The target is a cytosolic protein from Peribacillus. Its binding site lies mostly on beta strands and their neighboring loops, where hydrophobic, small polar and acidic side chains are mixed.

Target sequence: MGFFSSFLKRFDSQVETGDHNPDDRLKTRYYKADLRKVLHEIESVLKKKGAVIGNVSAEHGELSATIKTPVNAFVVASIVTVRPFETALDFTVSTEMKRITGNYNVLADLIHSLYLEIDGKVPVIK

Starting antibody Fv: VH: QVQLQQSGPELVRPGASVKMSCKASGYTETLARMHWVKQRPGQALEWIGMIYTGVGGTTLNQKFRGKATLNVDKSSNTAYMQLSSLTSEDSAVYYCARRDGGLQYWGQGTTLTVSS VL: DIQMTQSPASLSASVGETVTITCRASENVFLMLTWYQQKQGKSPQLLVYNRNKLMEGVPSRFSGSGSGTQFSLKINSLQPEDFGGYFCQHNLLRRLTFGGGTKLEVK

Co-folded model of the target and the binder:
């Protein structure tokens, strides 16, 4: 990744998690629970934050929502059963808002806050 | 910089199975997600599924349920796809791709020919 | 699943012309649309992400637009190297769906 590409990433309006994401806030979380439990808790956390829930599919392990705080954003959760009672959770979050300091840290902090809320409700493996 | 090297062309008979590989290199970490895509000659790209390379969890397109099986060998940083009960409809180029924003890194493709 | 409908399926044009390819999603995908270019016999190459962000090295004659369910890729002043295949894809959910593709051929 070149210097120019790394600098421009700071202004990206979309952020996603991954196992090897260099940002610790954005590393994939794994939970000691089945998929439906994790999905239920994500939906609950989002509703508590005032999100409007969109698509919910336990069959496909997917949930979408729109949230207005701390920024107008679209949230997608992807939930994958790794093995019985081991479930991976990933997020993709995007916004159309423009910010002078860029959107990356606001979106990364949003994802991190969602993970922290879920961590308090579902046993974390890693 | 990520590089994806796929296994060579395969020529197989109907009813057989085939296993193809996609080796990732150019870094010290394992990418979280590996996608597989099918393209028949002159046809659109078709998503087969995805595997979490860290722990092996999968999501498949319903069309490929029972046809495709995705696996990963973490020690060699290599993803595998097995296609079973092959028919002429399975003749295609198969790509592995890794996502970093979009599907930014693509393998060179593995050509599968199923011939009677 | 979110279906991606791409049009036209094929398009003939001359060098120097301006062309537009469209992609329609069955559901709102917000900004999460990606365009790929695929030249004959080659792997797809990422061209545009987040509806309108050009990958490094992509000429400014390419532009993406749209949001929600309707998106376009515009190529101003076609060059010989622009002929080939073009595909859209939504990035909204992990279960990816591609458009049917557009063959851009020299007239």
């Amino acid at each position: 990744m070149g210097f120019f590409s790394s600098f421009l990433k700071r202004f990206d309006s979309q952020v996603e998690t991954g196992d090897h994401n260099p940002d610790d806030r954005l590393k994939t979380r794994y939970y000691k629970a089945d998929l439906r439990k994790v999905l239920h808790e994500i939906e609950s956390v989002l509703k508590k934050k005032g999100a409007v829930i969109g698509n919910v599919s336990a069959e496909h392990g997917e949930l979408s929502a729109t949230i207005k705080t701390p920024v107008n954003a679209f949230v997608v959760a992807s939930i994958v059963t790794v093995r019985p009672f081991e479930t991976a959770l990933d997020f993709t979050v995007s916004t159309e808002m423009k910010r002078i300091t860029g959107n990356y840290n606001v979106l990364a902090d949003l994802i991190h806050s969602l993970y922290l809320e879920i961590d308090g409700k579902v046993p974390v493996i890693k | 910089q990520v590089q994806l090297q796929q296994s060579g062309p395969e020529l197989v008979r109907p009813g057989a199975s085939v296993k193809m590989s996609c080796k990732a290199s150019g870094y010290t970490e394992t990418l979280a997600r590996m996608h597989w895509v099918k393209q028949r000659p002159g046809q659109a790209l078709e998503w087969i599924g995805m595997i979490y390379t860290g722990v092996g969890g999968t999501t498949l397109n319903q069309k490929f349920r029972g046809k495709a099986t995705l696996n990963v060998d973490k020690s060699s940083n290599t993803a595998y796809m097995q296609l079973s009960s092959l028919t002429s409809e399975d003749s295609a180029v198969y790509y592995c791709a890794r996502r970093d924003g979009g599907l930014q890194y693509w393998g060179q493709g593995t050509t599968l020919t199923v011939s009677s | 699943d979110i279906q991606m409908t791409q049009s036209p399926a094929s398009l003939s044009a001359s060098v120097g012309e301006t062309v537009t390819i469209t992609c329609r999603a069955s559901e709102n995908v917000f900004l999460m649309l990606t365009w790929y270019q695929q030249k004959q016999g080659k792997s797809p190459q990422l061209l545009v992400y987040n509806r309108n962000k050009l990958m490094e090295g992509v000429p400014s004659r390419f532009s993406g637009s749209g949001s929600g369910t309707q998106f376009s890729l515009k190529i101003n002043s076609l060059q010989p190297e622009d002929f080939g295949g073009y595909f859209c894809q939504h990035n909204l959910l992990r279960r990816l769906t591609f458009g049917g593709g557009t063959k851009l051929e020299v007239k």

All structures and effects on binding are computed, not measured. Numbering is sequential along each chain. Binder residues are marked VH or VL, and unmarked residues belong to the target. The baseline is the best design so far, initially the starting Fv.

What happens with VH A32Y and VL L31I?

Result: The variant is predicted to bind more weakly. In the baseline, VH Ala32 rests against Gly18 and Asp19, and VL Leu31 against Glu96. Tyrosine may be too bulky there, but no reliable pose emerges to test that idea.

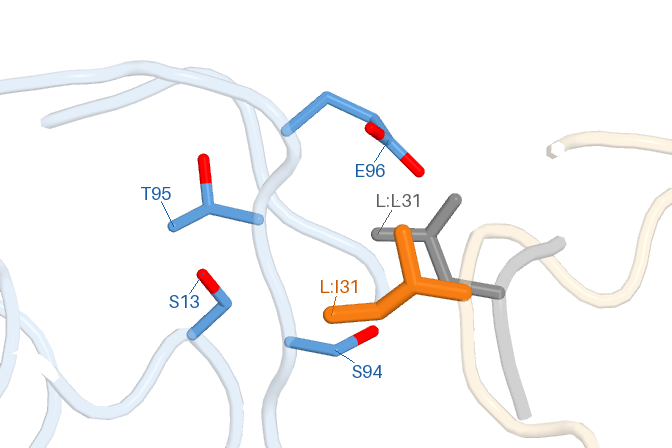
VL L31I near Thr95 and Glu96, with the old side chain gray, the new one orange and target residues blue. The close-ups each come from a single predicted structure, whose polar contacts are dashed; some don't hold up in repeat predictions, and the text doesn't count them.

How does VH E29L/V55T fare?

Result: It probably underperforms in silico. The original VH Glu29 touches His20, and VH Val55 meets Tyr30 and Val82. A hydroxyl may suit that hydrophobic patch poorly, although the variant's placement is uncertain.

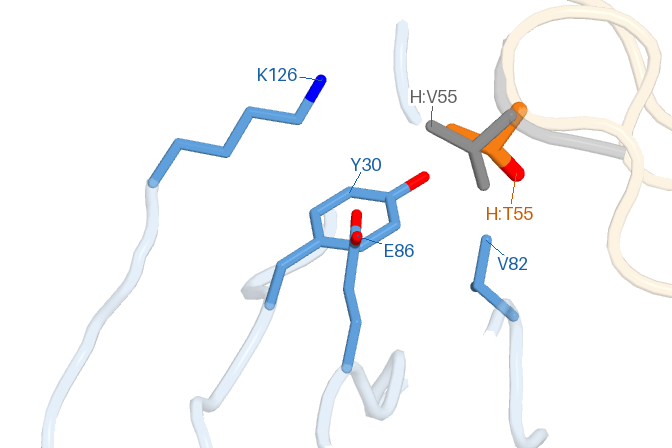
VH V55T near Tyr30 and Val82.

What is the effect of VL M32L/L92I/R95N?

Result: The combination is computed to be unfavorable. It alters VL Met32 and VL Leu92, both against Phe74, and VL Arg95, which contacts His60 and Glu62. Without a dependable pose, the cause stays open.

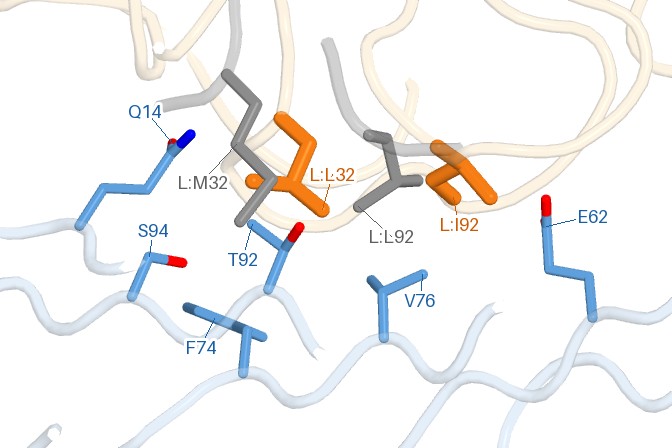
VL M32L/L92I near Glu62, Phe74 and Val76.

Does VL N50L/R95Y change anything?

Result: Predicted binding is about the same, so the baseline stays. VL Leu50 sits more snugly against Ser13 and Gln14. VL Tyr95 keeps the His60 contact but loses the backbone hydrogen bond to Glu62, while VH Gly101 gains one to Glu16. These changes may cancel.

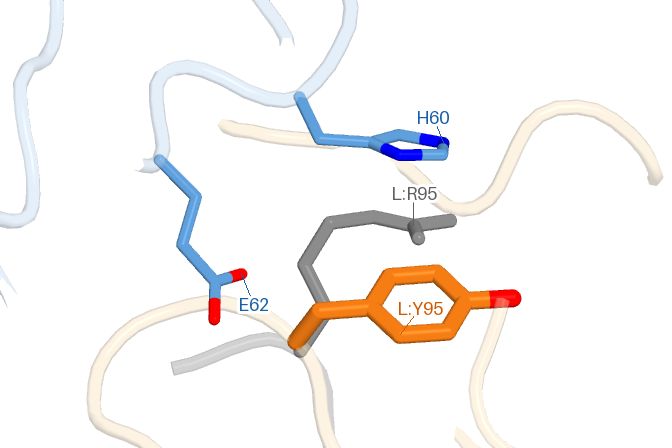
VL R95Y beside His60 and Glu62.

What follows from VH E29N/L31T in CDR-H1?

Result: The variant ties in silico and is not kept. VH Asn29 loosens the contact with His20, and VH Thr31 grazes Glu16 where leucine grazed His20. Both side chains appear peripheral.

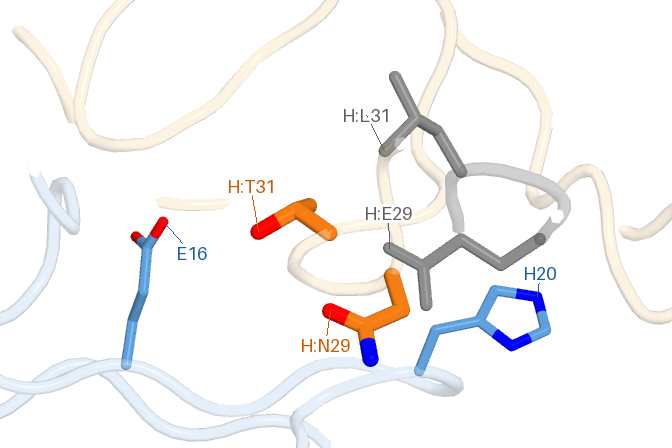
VH E29N/L31T near Glu16 and His20, with the old binder laid onto the new pose.

How does VH Y52H/G101A compare?

Result: It is predicted to bind more weakly. VH Tyr52 lies against Val80, Ala88 and Asp90 and hydrogen-bonds to the last, while VH Gly101 skims Gln14 and Glu16. Histidine may fit poorly, or alanine may strain CDR-H3, but the pose is too uncertain to tell.

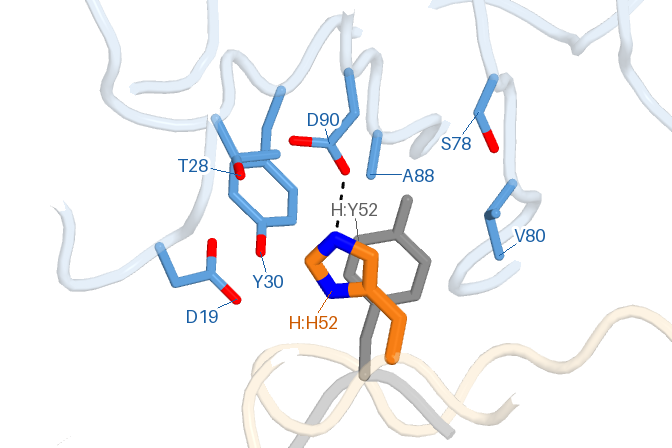
VH Y52H near Val80, Ala88 and Asp90.

What do VH A32I and VL L92Y do together?

Result: They underperform in silico. Both add bulk, the first where alanine met Gly18 and Asp19, the second where leucine met Phe74. Crowding is plausible, though no trustworthy structure shows it.

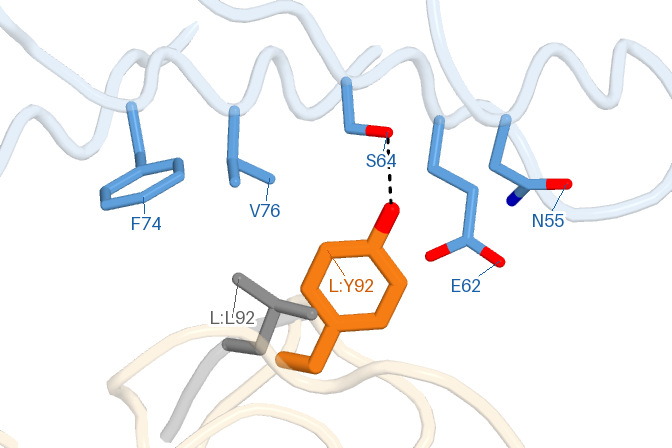
VL L92Y near Glu62, Phe74 and Val76.

What about VH V55M/T58Y with VL Y49F?

Result: The set is computed to be neutral and is dropped. The pose shifts, yet VH Met55 retains valine's contacts with Tyr30 and Val82, suggesting that this patch accepts another hydrophobic side chain. The other positions remain at the fringe.

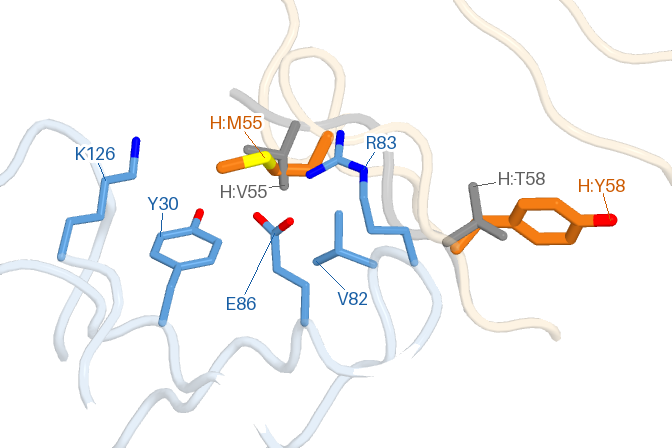
VH V55M/T58Y, shown with Tyr30 and Val82.

How does the design respond to VH L31D and VL L92T?

Result: It is predicted to bind far more tightly and becomes the baseline. Where leucine leaned on Phe74, VL Thr92 in CDR-L3 hydrogen-bonds to Glu62 and touches Val76. Threonine's hydroxyl and methyl seem well matched to this mixed surface. VL Met32 also reaches Val76, and the VH backbone gains hydrogen bonds to Asn21 and Arg83. VH Asp31 only brushes His20, as leucine did, so threonine is the likelier contributor, though neither is tested alone.

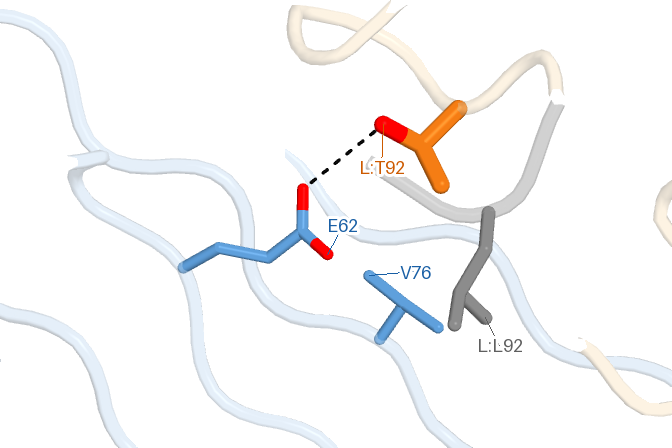
VL L92T beside Glu62 and Val76, with the old binder laid onto the new pose.

What comes of VH G57K with VL R94G?

Result: The pair is computed to be strongly unfavorable. VL Arg94 hydrogen-bonds to the His60 backbone and lies along Gly61, Ser78 and Val80, all of which glycine gives up. VH Tyr52 also loses its bond to Asp90. New contacts, including VH Lys57 against Val80, apparently cannot compensate.

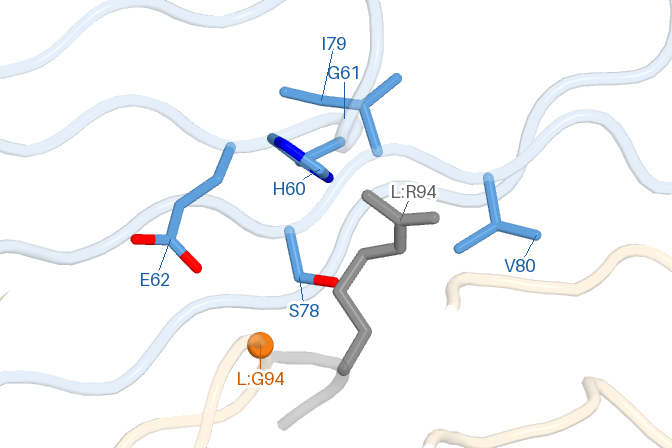
VL R94G near His60, Gly61, Ser78 and Val80.

Where do VH Y52H and VL R94K leave the design?

Result: It underperforms in silico by a wide margin. VH His52 loses tyrosine's close fit and its bond to Asp90, and VH Val55 loses its backbone bond to Arg83. VL Lys94 still bonds to the target backbone, at His60 and Ile79, so suspicion falls more on histidine, without clearing lysine.

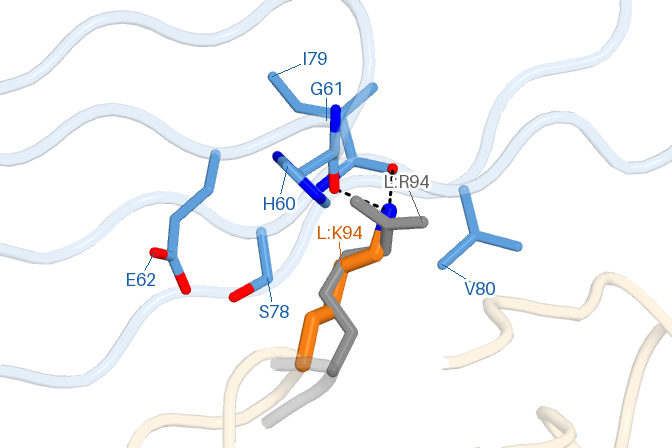
VL R94K near His60, Ser78, Ile79 and Val80.

What does VL E27L/L93Y/R95L do?

Result: This variant is predicted to bind more weakly. VL Leu27 cannot keep glutamate's hydrogen bond to Asn55, and VL Tyr93 abandons Glu16, Ser78, Asp90 and Phe91 for Glu62. That glutamate loses both its salt bridge with VL Arg95 and its bond to VL Thr92. Depriving a carboxylate of polar partners is likely costly.

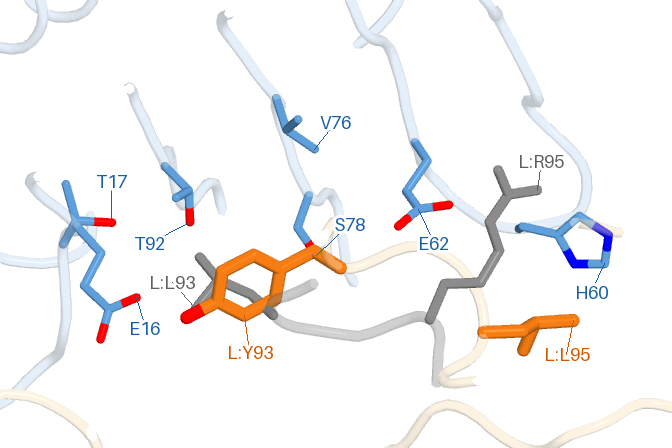
VL L93Y/R95L near Glu16, His60, Glu62 and Ser78.

How do VH G57A and VL F30G/R94N perform?

Result: They outperform the baseline in silico and are carried forward. VL Asn94 hydrogen-bonds to the backbones of His60, Gly61 and Ile79, whereas arginine bonded only to His60, so a compact amide seems to fit well. VH Ala57 settles against Val82, while VL Gly30 gives up most contact with Phe74. Bonds to Thr17 and Arg83 also disappear, and the gain cannot be assigned to one mutation.

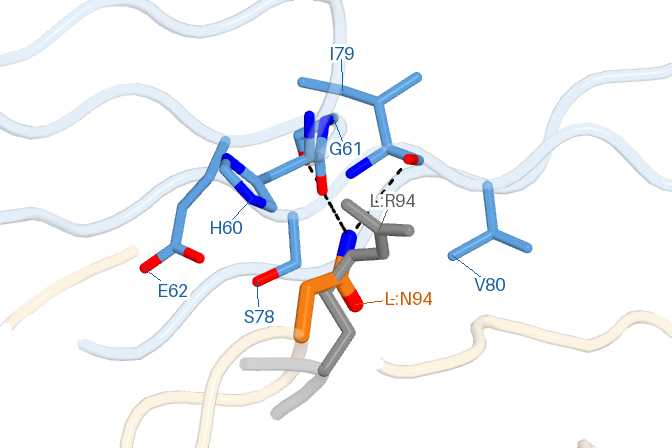
VL R94N near His60, Gly61 and Ile79.

What happens with VH Y52H and VL G30F/N94K?

Result: The variant is predicted to bind far more weakly. VL Phe30 regains Phe74, but VL Lys94 loses asparagine's bonds to the target backbone. VH His52 trades Val80, Ala88 and Asp90 for a bond to Asp19, and CDR-L3 loosens around Glu62. Either histidine or lysine could be responsible.

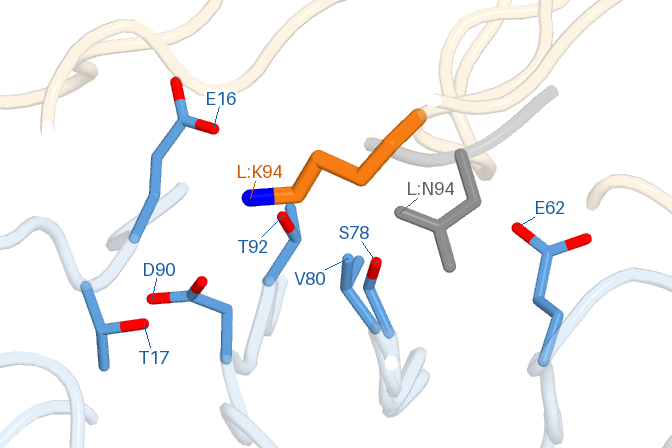
VL N94K near Glu62, Ser78 and Val80.

How does VL G30F/M32L compare with the baseline?

Result: It is about level in silico and is not adopted. VL Phe30 restores contact with Phe74, while VL Leu32 keeps Phe74 but lacks methionine's reach to Val76 and target Thr92. The effects may offset each other, or both may be small.

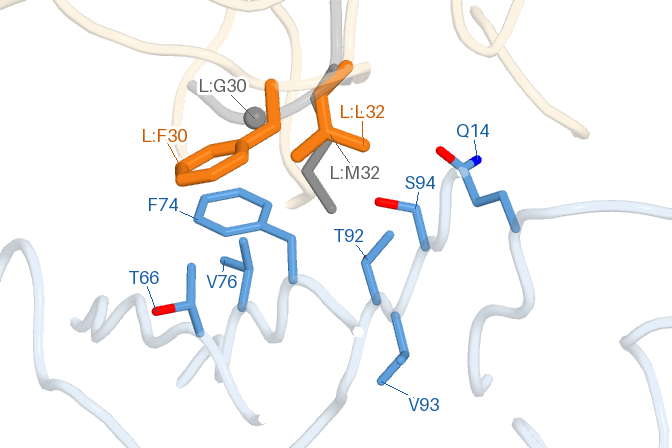
VL G30F/M32L near target residues Phe74, Val76 and Thr92.

What is the effect of VH Y52L with VL L96G?

Result: The pair is computed to be favorable and joins the baseline. Neither new residue holds a lasting contact with the target, so tyrosine's interactions with Val80, Ala88 and Asp90 appear dispensable. The gains lie elsewhere: VH Thr59 meets His60, VH Arg65 forms a salt bridge with Glu59, and VL Arg95 hydrogen-bonds to Asn55. The smaller residues may let the loops settle differently.

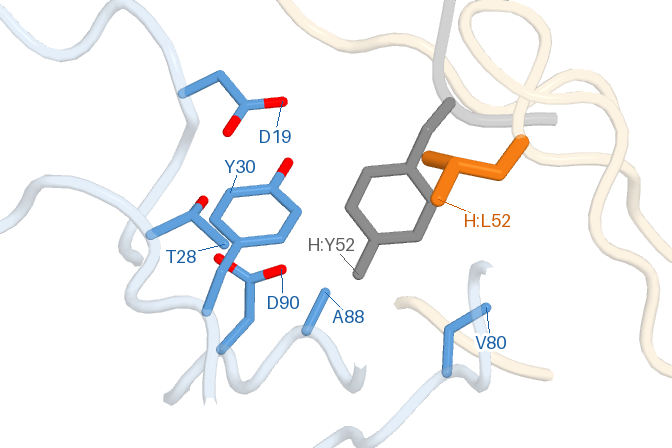
VH Y52L, shown with Val80, Ala88 and Asp90.

How does VL G30M/T92E fare?

Result: It underperforms heavily in silico. VL Glu92 replaces threonine's hydrogen bond with a negative charge beside Glu62, making repulsion the likely cause. The VH contacts with Glu59 and His60 also vanish. Additions such as VL Met30 against Gly54, Ser64 and Phe74 do not make up the difference.

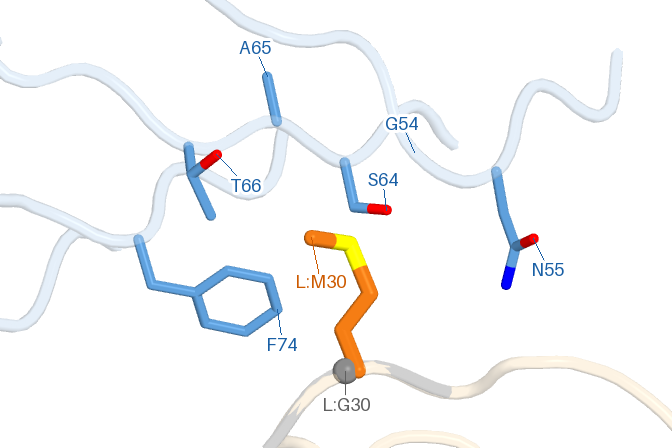
VL G30M near Gly54, Ser64 and Phe74, with the old binder laid onto the new pose.

The best design overall carries VH L31D/Y52L/G57A and VL F30G/L92T/R94N/L96G. It is predicted to bind far more tightly than the starting Fv, and its interface is modelled with confidence.

Final sequence: VH: QVQLQQSGPELVRPGASVKMSCKASGYTETDARMHWVKQRPGQALEWIGMILTGVGATTLNQKFRGKATLNVDKSSNTAYMQLSSLTSEDSAVYYCARRDGGLQYWGQGTTLTVSS VL: DIQMTQSPASLSASVGETVTITCRASENVGLMLTWYQQKQGKSPQLLVYNRNKLMEGVPSRFSGSGSGTQFSLKINSLQPEDFGGYFCQHNTLNRGTFGGGTKLEVK

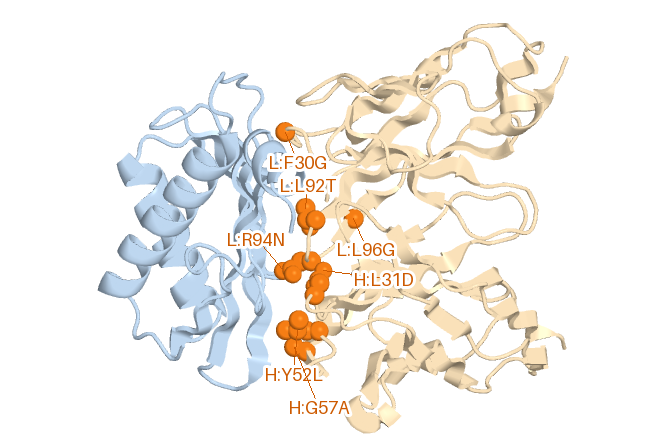
The final complex, with the target pale blue, the binder pale orange and side chains that differ from the start as orange spheres.

The predictions favor an interface centered on CDR-L3. They prefer a small hydroxyl at VL Thr92 and a positive charge at VL Arg95 to partner Glu62, and a short amide at VL Asn94 to bond with the backbone of His60, Gly61 and Ile79. VL Leu93 supplies aliphatic contact around Ser78.

Around this center, the favored design places nonpolar side chains on nonpolar patches: VL Met32 on Phe74 and Val76, and VH Val55 and VH Ala57 on Val82. VH Arg33, VH Arg65 and VH Arg99 pair with Asp90, Glu59 and Glu16, respectively, although no variant tests them. Aromatic rings are not required at VL position 30 or VH position 52.

The predictions argue against placing an acid next to Glu62 or removing its polar partners. They also disfavor glycine or lysine at VL position 94, histidine at VH position 52 and bulk at VH position 32, with the caution that each is seen only alongside other mutations.